# An antibody Fv against a VapC family toxin

The surface we'll be looking at was an acidic one, made of two helical stretches and a loop, with aspartates and a glutamate set around a small hydrophobic patch. It belonged to a VapC family toxin of a type II toxin-antitoxin system from Verrucomicrobiae, and the binder covering it was an antibody Fv.

The target sequence: MKVLVDSHIAVWWLDDPSRLSQRAREVIADPANEVFLSAATVWELGLKIAKGKLLMPVDFTDVLREDGFSDLPITVDHANASIHLPRHHGDPFDRLLIAQAIVDDLVLITRDAAMFEYELALLKG

The starting design: VH: EVKLVESGEGLVKPGGSLKLSCAASGFDFSRKIMSWVRQTPEKRLDWVAYISGSGNYIYYADTVKGRFTISRDNARNTLYLQMSSLKSEDTAMYYCTRGRGLGLLNQFAVWGTGTTVTVSS VL: DIVMTQSQKFMSTSVGDRVSVTCKASQNVKNYLAWYQQKSGQSPKVVIYSASNRYSGVPDRFTGSGSGTDFTLTISNVQSEDLAEYFCHQSLQRPLTFGGGTKLEIK

Computed backbone of the complex, before any changes:
Amino acid sequence: MKVLVDSHIAVWWLDDPSRLSQRAREVIADPANEVFLSAATVWELGLKIAKGKLLMPVDFTDVLREDGFSDLPITVDHANASIHLPRHHGDPFDRLLIAQAIVDDLVLITRDAAMFEYELALLKG
Amino acid sequence: EVKLVESGEGLVKPGGSLKLSCAASGFDFSRKIMSWVRQTPEKRLDWVAYISGSGNYIYYADTVKGRFTISRDNARNTLYLQMSSLKSEDTAMYYCTRGRGLGLLNQFAVWGTGTTVTVSS
Amino acid sequence: DIVMTQSQKFMSTSVGDRVSVTCKASQNVKNYLAWYQQKSGQSPKVVIYSASNRYSGVPDRFTGSGSGTDFTLTISNVQSEDLAEYFCHQSLQRPLTFGGGTKLEIK
Repeated sequence: MKVLVDSHIAVWWLDDPSRLSQRAREVIADPANEVFLSAATVWELGLKIAKGKLLMPVDFTDVLREDGFSDLPITVDHANASIHLPRHHGDPFDRLLIAQAIVDDLVLITRDAAMFEYELALLKG
Repeated sequence: EVKLVESGEGLVKPGGSLKLSCAASGFDFSRKIMSWVRQTPEKRLDWVAYISGSGNYIYYADTVKGRFTISRDNARNTLYLQMSSLKSEDTAMYYCTRGRGLGLLNQFAVWGTGTTVTVSS
Repeated sequence: DIVMTQSQKFMSTSVGDRVSVTCKASQNVKNYLAWYQQKSGQSPKVVIYSASNRYSGVPDRFTGSGSGTDFTLTISNVQSEDLAEYFCHQSLQRPLTFGGGTKLEIK
């Protein structure tokens, strides 16, 4: 399957994967699955690290790539889709993730209840 | 079997140069963060440098920045360390290391056997 | 730089005893802490990662504990083959840094 992780799932995978649901851990760890890391997530986490709001390795992108994560760039189609989302969620980074999951037909792994209000494939993290 | 074998040991004078190599086998080298770590005669472990699988992200310890260059040849499964402007404090056993897999941060999960660099006049 | 301090350079123990090696970080490193074992004439090898997880093949007598700044490697029922130097290591922030090491001697 093709999955997209949100920022909290990515952080927990790095900090302590045991904090994730068993299903989320199994899906992320299985080399048969394609696991994506969004440019939106990299930007969001990088901003928090730079502001001192989050402690995590500054090279976290390379660590996730070593774990088998594939890059997911933001396209114009992703940006346009995010503009037209219903207003269940106001955070622009999360709106971009939802849009990417819809446009690219990805299963979004998340624990955020607001994301379950959208019409997309979800996996509870 | 995962294997890392360093080579290029040498005795050099201060200001000299030396190139170390690390032959990797038993894993997908091109997808792994690789590092150099050195151990001084006093047994202190110092991180020297690391390089991403693609080679696009390279980081050095301040003590070697500008003097050492880490590189990789993914076609040959080989990691390199070009050392220049060598100082006596660079004397150490140099280890090639690989990060671990799946979801856990351990930058030095696999270690080579080491190669010795001695800098003395 | 995050300084990793192992306050005891040497420790003596007997087979069957329980020994604890301590490590203090100068800043919060969360659980980005590993323990390495180095036997004489050998390369270091990882025994504990993420502060408390045993690496594959490590006996269950090795346990890691702590988080943030204060960490402990405990060896229960010490065996003669546990004669080694033990290093802590933080992987949260560059430069990646190690403790000074603790040499465990078996009487």

Every structure and binding outcome here was predicted by a computer model, and none was measured. Numbering ran sequentially along each chain, without an antibody scheme. I'll label binder residues VH or VL, so unlabelled residues are the target's. Each trial began from the best design so far, which I'll call the parent.

## Around Asp15, Glu66 and Asp67

The first trial was VL Y32K, in CDR-L1, where the tyrosine hydrogen-bonded to Asp15 and lay against both Asp15 and Pro57. The variant showed reduced predicted binding to the target. It could not be placed reliably, so there were no new contacts to read. Lysine might seem a natural partner for aspartate, but it probably could not replace a ring that offered both a hydroxyl and a flat face for the proline.

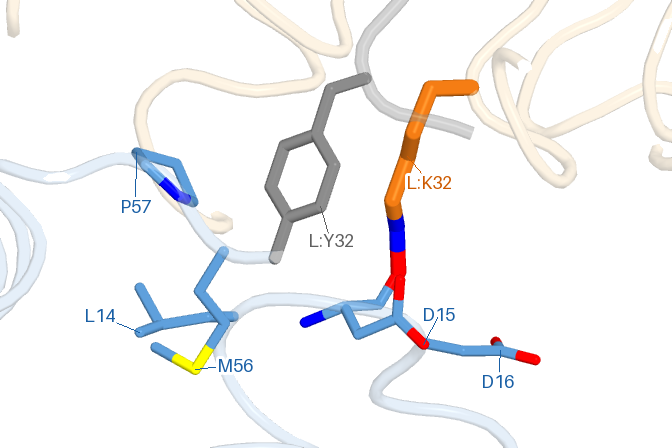
VL Y32K with the old side chain in gray, the new one in orange, and target residues including Asp15 and Pro57 in blue. Each close-up shows one of several predicted models, with close polar atoms joined by dashes; the description keeps to bonds found in a majority of the models.

The second trial combined VH Y57S/VL Y32K, also replacing a CDR-H2 tyrosine that rested on Asp62. When binding was computed, the result was a loss relative to the parent. Again the pose was uncertain. Since the VL mutation had already lost alone, this told us little about the serine.

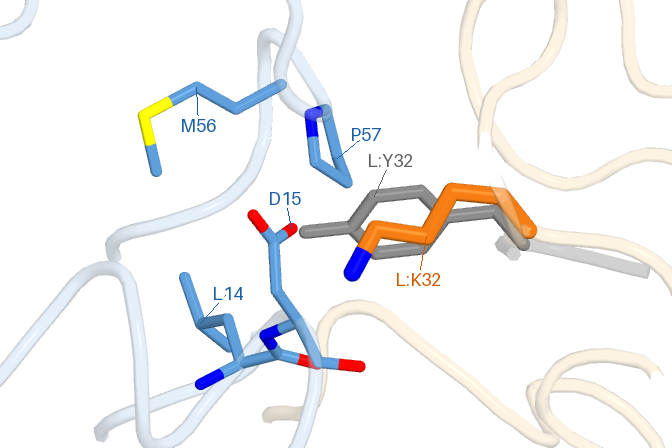
VL Y32K laid onto the parent's pose, beside Leu14, Asp15, Met56 and Pro57.

Next came VH K32H/G103I. The CDR-H1 lysine leaned on Glu66, and the CDR-H3 glycine made a backbone hydrogen bond to Asp67. In the model, this variant looked like a worse binder than the parent, and no dependable arrangement emerged. A branched side chain may have crowded the loop, but either mutation could have been responsible.

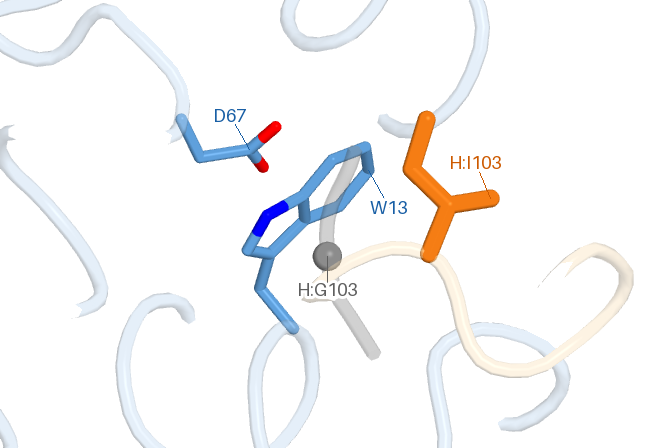
VH G103I with the target's Trp13 and Asp67.

The fourth trial joined VH R31V/S52D/Y59N with VL Y32M. VH Arg31 only grazed Glu66, and VH Ser52 and VH Tyr59 only grazed Asp62, while VL Tyr32 held Asp15 and Pro57. Together the mutations compromised predicted affinity, and the binding geometry was unresolved. Losing the VL ring was one plausible cause, and bringing an acid near Asp62 was another. The starting design remained the parent.

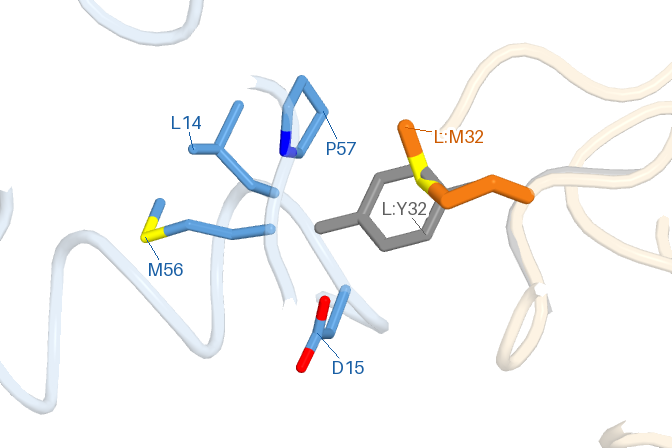
VL Y32M laid onto the parent's pose, near Leu14, Asp15, Met56 and Pro57.

## The stretch from Leu55 to Asp62

The fifth trial, VH Y57N, changed just the tyrosine that rested on Asp62. The variant showed greatly improved predicted binding and became the parent. The asparagine now hydrogen-bonded to Asp62. A carboxylate has little to gain from a bulky ring lying against it, so a compact amide donor was probably the better match.

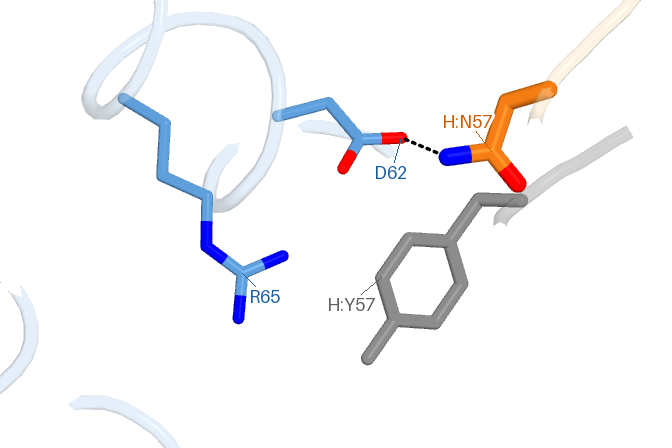
VH Y57N beside Asp62 and Arg65.

Over in CDR-L3, VL L92F replaced a leucine nestled against Leu55, Met56 and Pro57. The binding prediction came out as a loss relative to the parent. Phenylalanine touched the same residues, but VL Tyr32 no longer packed against Asp15. The larger ring seemed to disturb its neighbour without finding any new partner.

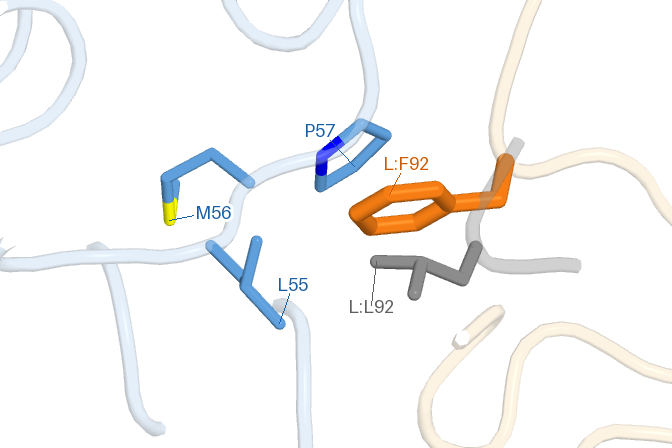
VL L92F against Leu55, Met56 and Pro57.

Now consider VH Y50R, at a CDR-H2 tyrosine that hydrogen-bonded to Asp59. The modelled variant looked like a weaker binder than the parent, even though the arginine formed a salt bridge with Asp59. The contacts did not explain that. Perhaps the cost of desolvating and immobilising a long, charged side chain outweighed the attraction.

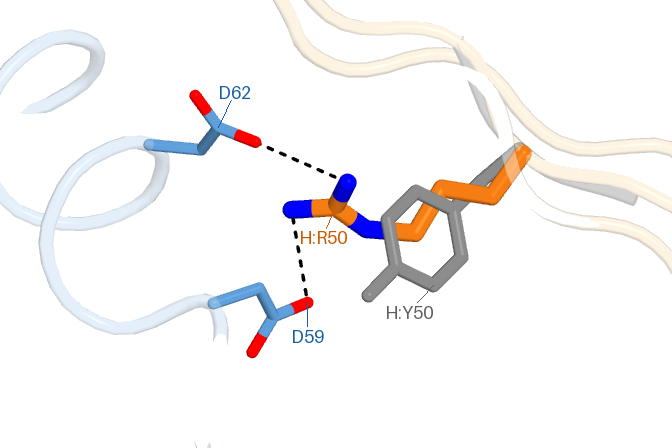
VH Y50R near Asp59 and Asp62, with the parent laid onto the variant's pose.

The eighth trial brought together VH I58K/N106R and VL N31K/R94F. Neither VH residue had a consistent target contact, while VL Asn31 brushed Asp15 and VL Arg94 brushed Val58 and Asp59. These mutations boosted predicted affinity, and all four were carried forward.

VL Phe94 now sat against Val58 and Asp59, and VH Tyr59 came to rest on Asp59 too. The new positive charges stayed peripheral: VH Arg106 just reached Asp67, VL Lys31 skimmed Asp15 and Asp16, and VH Lys58 found no lasting partner. Closer packing and attraction to an acidic surface could both have helped, and this trial alone could not separate them.

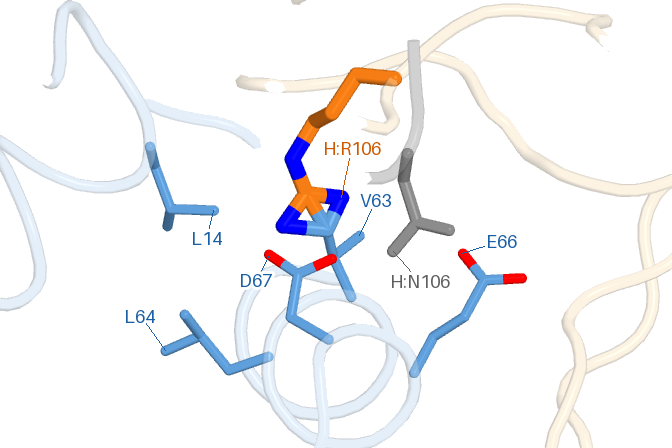
VH N106R with Leu14, Val63, Leu64, Glu66 and Asp67.

## The Val63 helix and the adjoining loop

VH I33V shortened a CDR-H1 isoleucine that lay across Asp62, Val63 and Glu66, with its backbone hydrogen-bonded to Glu66. The variant showed reduced binding in the prediction. Valine kept only the contact with Asp62, and VH Tyr59 came away from Asp59. With one carbon fewer and no polar group to compensate, it apparently engaged too little of the helix.

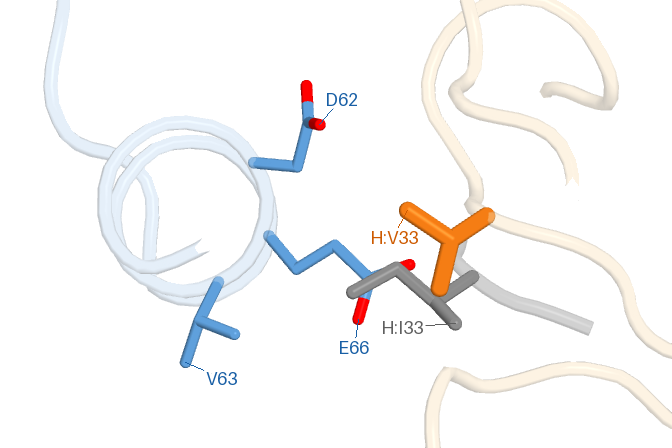
VH I33V facing Asp62, Val63 and Glu66.

VH I33Y put a ring in place of that same helix-spanning isoleucine. Here the computed result was a large loss of binding relative to the parent. Tyrosine kept the packing and backbone bond at Glu66 but gave up Asp62 and Val63. Elsewhere, VL Phe94 left Val58, and VH Arg100 lost the salt bridge it had made with Asp59 in the parent. VH Arg106 took up Asp59 and Pro57, and VH Gly103 bonded to Asp67, without making up the difference. The ring was probably too bulky to fit without rearranging its surroundings.

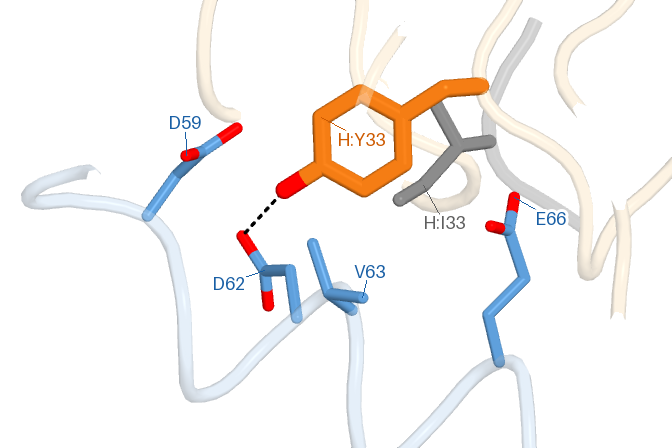
VH I33Y with Asp59, Asp62, Val63 and Glu66.

VL F94R restored the original arginine where phenylalanine had been covering Val58 and Asp59. In the model, this looked like a far worse binder than the parent. Arginine hardly reached either residue, and VH Arg100 again lost hold of Asp59. This reversal isolated one mutation from the eighth trial and supported a real contribution from it. A nonpolar side chain here may have both suited Val58 and steadied the contacts nearby.

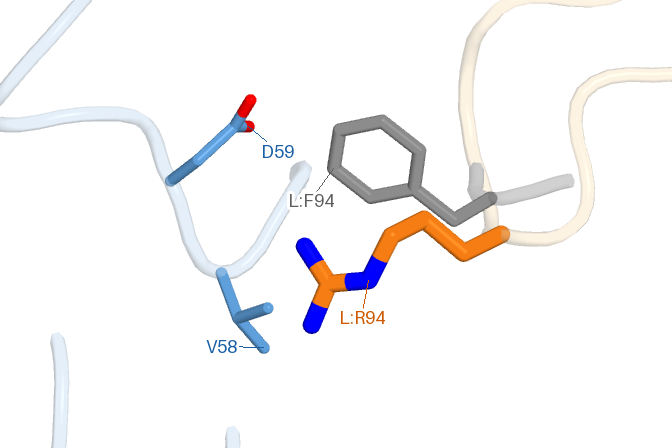
VL F94R next to Val58 and Asp59.

The twelfth trial was VH Y59W/VL L92N. The tyrosine lay on Asp59, and the leucine on Leu55, Met56 and Pro57. The pair severely compromised predicted affinity and left no trustworthy pose. A polar amide was likely a poor partner for that hydrophobic stretch, although the bulk of tryptophan could also have mattered.

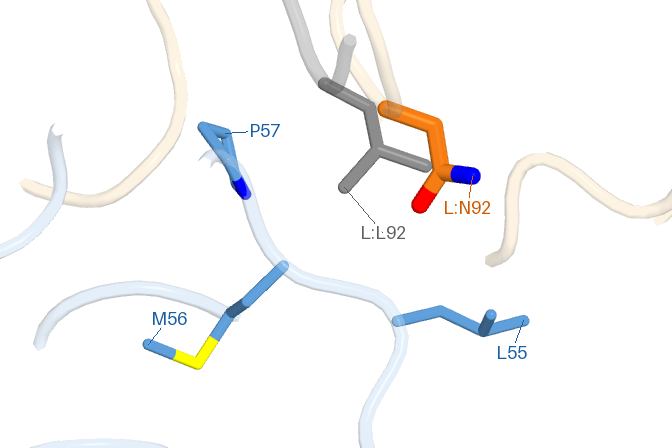
VL L92N beside Leu55, Met56 and Pro57.

## Asp59 and the binder loops around it

VH Y50N/Y59L/R106I then came with VL F94N. VH Tyr50, VH Tyr59 and VL Phe94 all pressed on Asp59, with the first adding a hydrogen bond and the last also covering Val58. VH Arg106 was only lightly in touch with Asp67. The variant showed sharply reduced predicted binding.

The binder shifted on the target. VH Asn50 merely grazed Asp59, VL Asn94 grazed Val58, the other new residues made no stable contact, and VH Arg100 lost its salt bridge. Removing the rings around Asp59 all at once was the likely trouble, though no single mutation could be blamed.

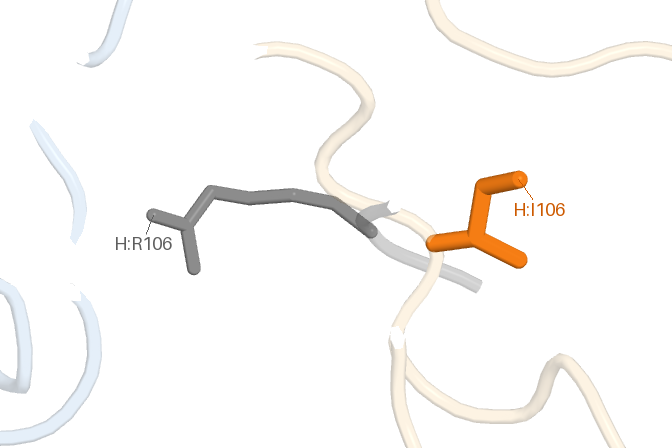
VH R106I with the parent laid onto the variant's pose and no target residue near enough to draw.

VH I33N/VL F94M changed the isoleucine over Asp62, Val63 and Glu66, and the phenylalanine over Val58 and Asp59. When binding was computed, the result was rough parity with the parent, which was kept. Asparagine retained the Glu66 contacts and added a hydrogen bond to the backbone of Asp62, while methionine only skimmed Asp59. The new bond may have offset lost packing, and methionine at least kept its position nonpolar.

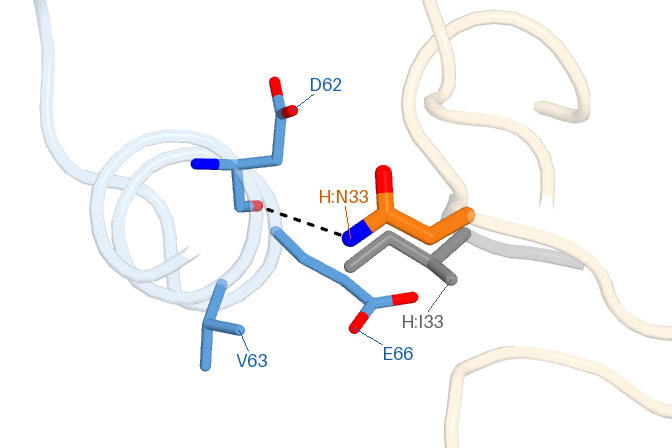
VH I33N alongside Asp62, Val63 and Glu66.

In CDR-H3, VH G99R/L102Q replaced a glycine that scarcely met Glu66 and a leucine that, in this parent, sat on Pro57 and Val63. The modelled variant looked like a better binder than the parent, and both mutations were kept.

VH Arg99 formed a salt bridge with Asp59 as VH Arg100 let go of it. VH Gln102 hydrogen-bonded to the backbone of Trp13 and lay against Trp13 and Pro17. The backbone of VH Gly103 bonded to Asp67, while VH Leu104 gained a backbone-to-backbone bond with Leu14 and contact with Met56. The gain seemed to come from the whole loop settling differently, so neither mutation could take sole credit.

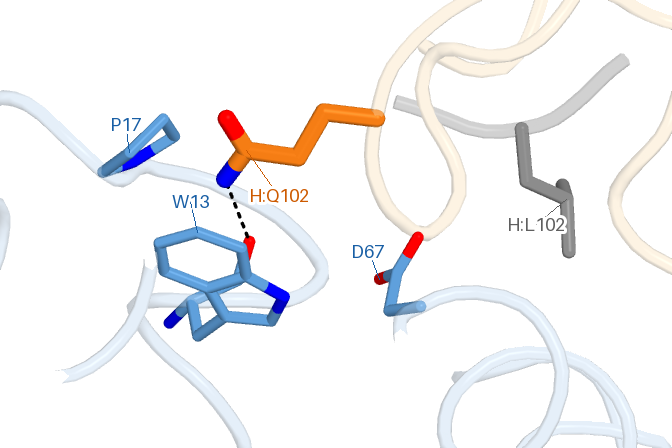
VH L102Q with Trp13, Pro17 and Asp67, the parent laid onto the variant's pose.

## The whole interface

That variant was the best overall, and it was predicted to bind far better than the start, with a confidently modelled interface. It carried VH Y57N/I58K/G99R/L102Q/N106R and VL N31K/R94F.

The final design: VH: EVKLVESGEGLVKPGGSLKLSCAASGFDFSRKIMSWVRQTPEKRLDWVAYISGSGNNKYYADTVKGRFTISRDNARNTLYLQMSSLKSEDTAMYYCTRRRGQGLLRQFAVWGTGTTVTVSS VL: DIVMTQSQKFMSTSVGDRVSVTCKASQNVKKYLAWYQQKSGQSPKVVIYSASNRYSGVPDRFTGSGSGTDFTLTISNVQSEDLAEYFCHQSLQFPLTFGGGTKLEIK

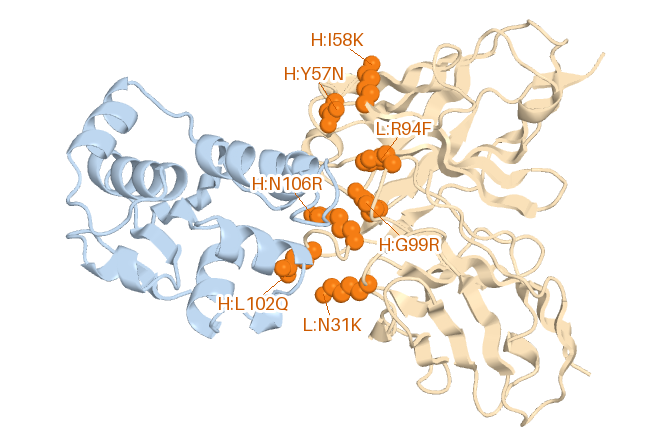
The final complex, with the target in pale blue, the binder in pale orange, and side chains that differ from the start as orange spheres.

So what did this target want? Along its loop, the predictions favored well-fitted nonpolar surfaces: VL Leu92 over Leu55 to Pro57, VL Phe94 over Val58, and the ring of VL Tyr32 between Pro57 and Asp15. On the helix, they favored a medium-sized side chain at VH position 33, with isoleucine retained and asparagine tolerated in one combination.

At the acids, they favored well-placed hydrogen-bond donors, most clearly VH Asn57 at Asp62, along with VH Tyr50 at Asp59. The best design also paired VH Arg99 with Asp59, VH Arg106 with Glu66 and Asp67, and VL Lys30 and VL Lys31 with Asp15, while CDR-H3 bonded to the target's backbone at Trp13 and Leu14. Those contributions were never tested singly.

The predictions argued against adding positive charge simply because an acid was near, since lysine at VL position 32 and arginine at VH position 50 or VL position 94 each did worse than the aromatic residue. They also argued against rings at VH position 33 and VL position 92, and against trimming VH Ile33 to valine. Even on this acidic surface, they favored added charge only where the packing was preserved.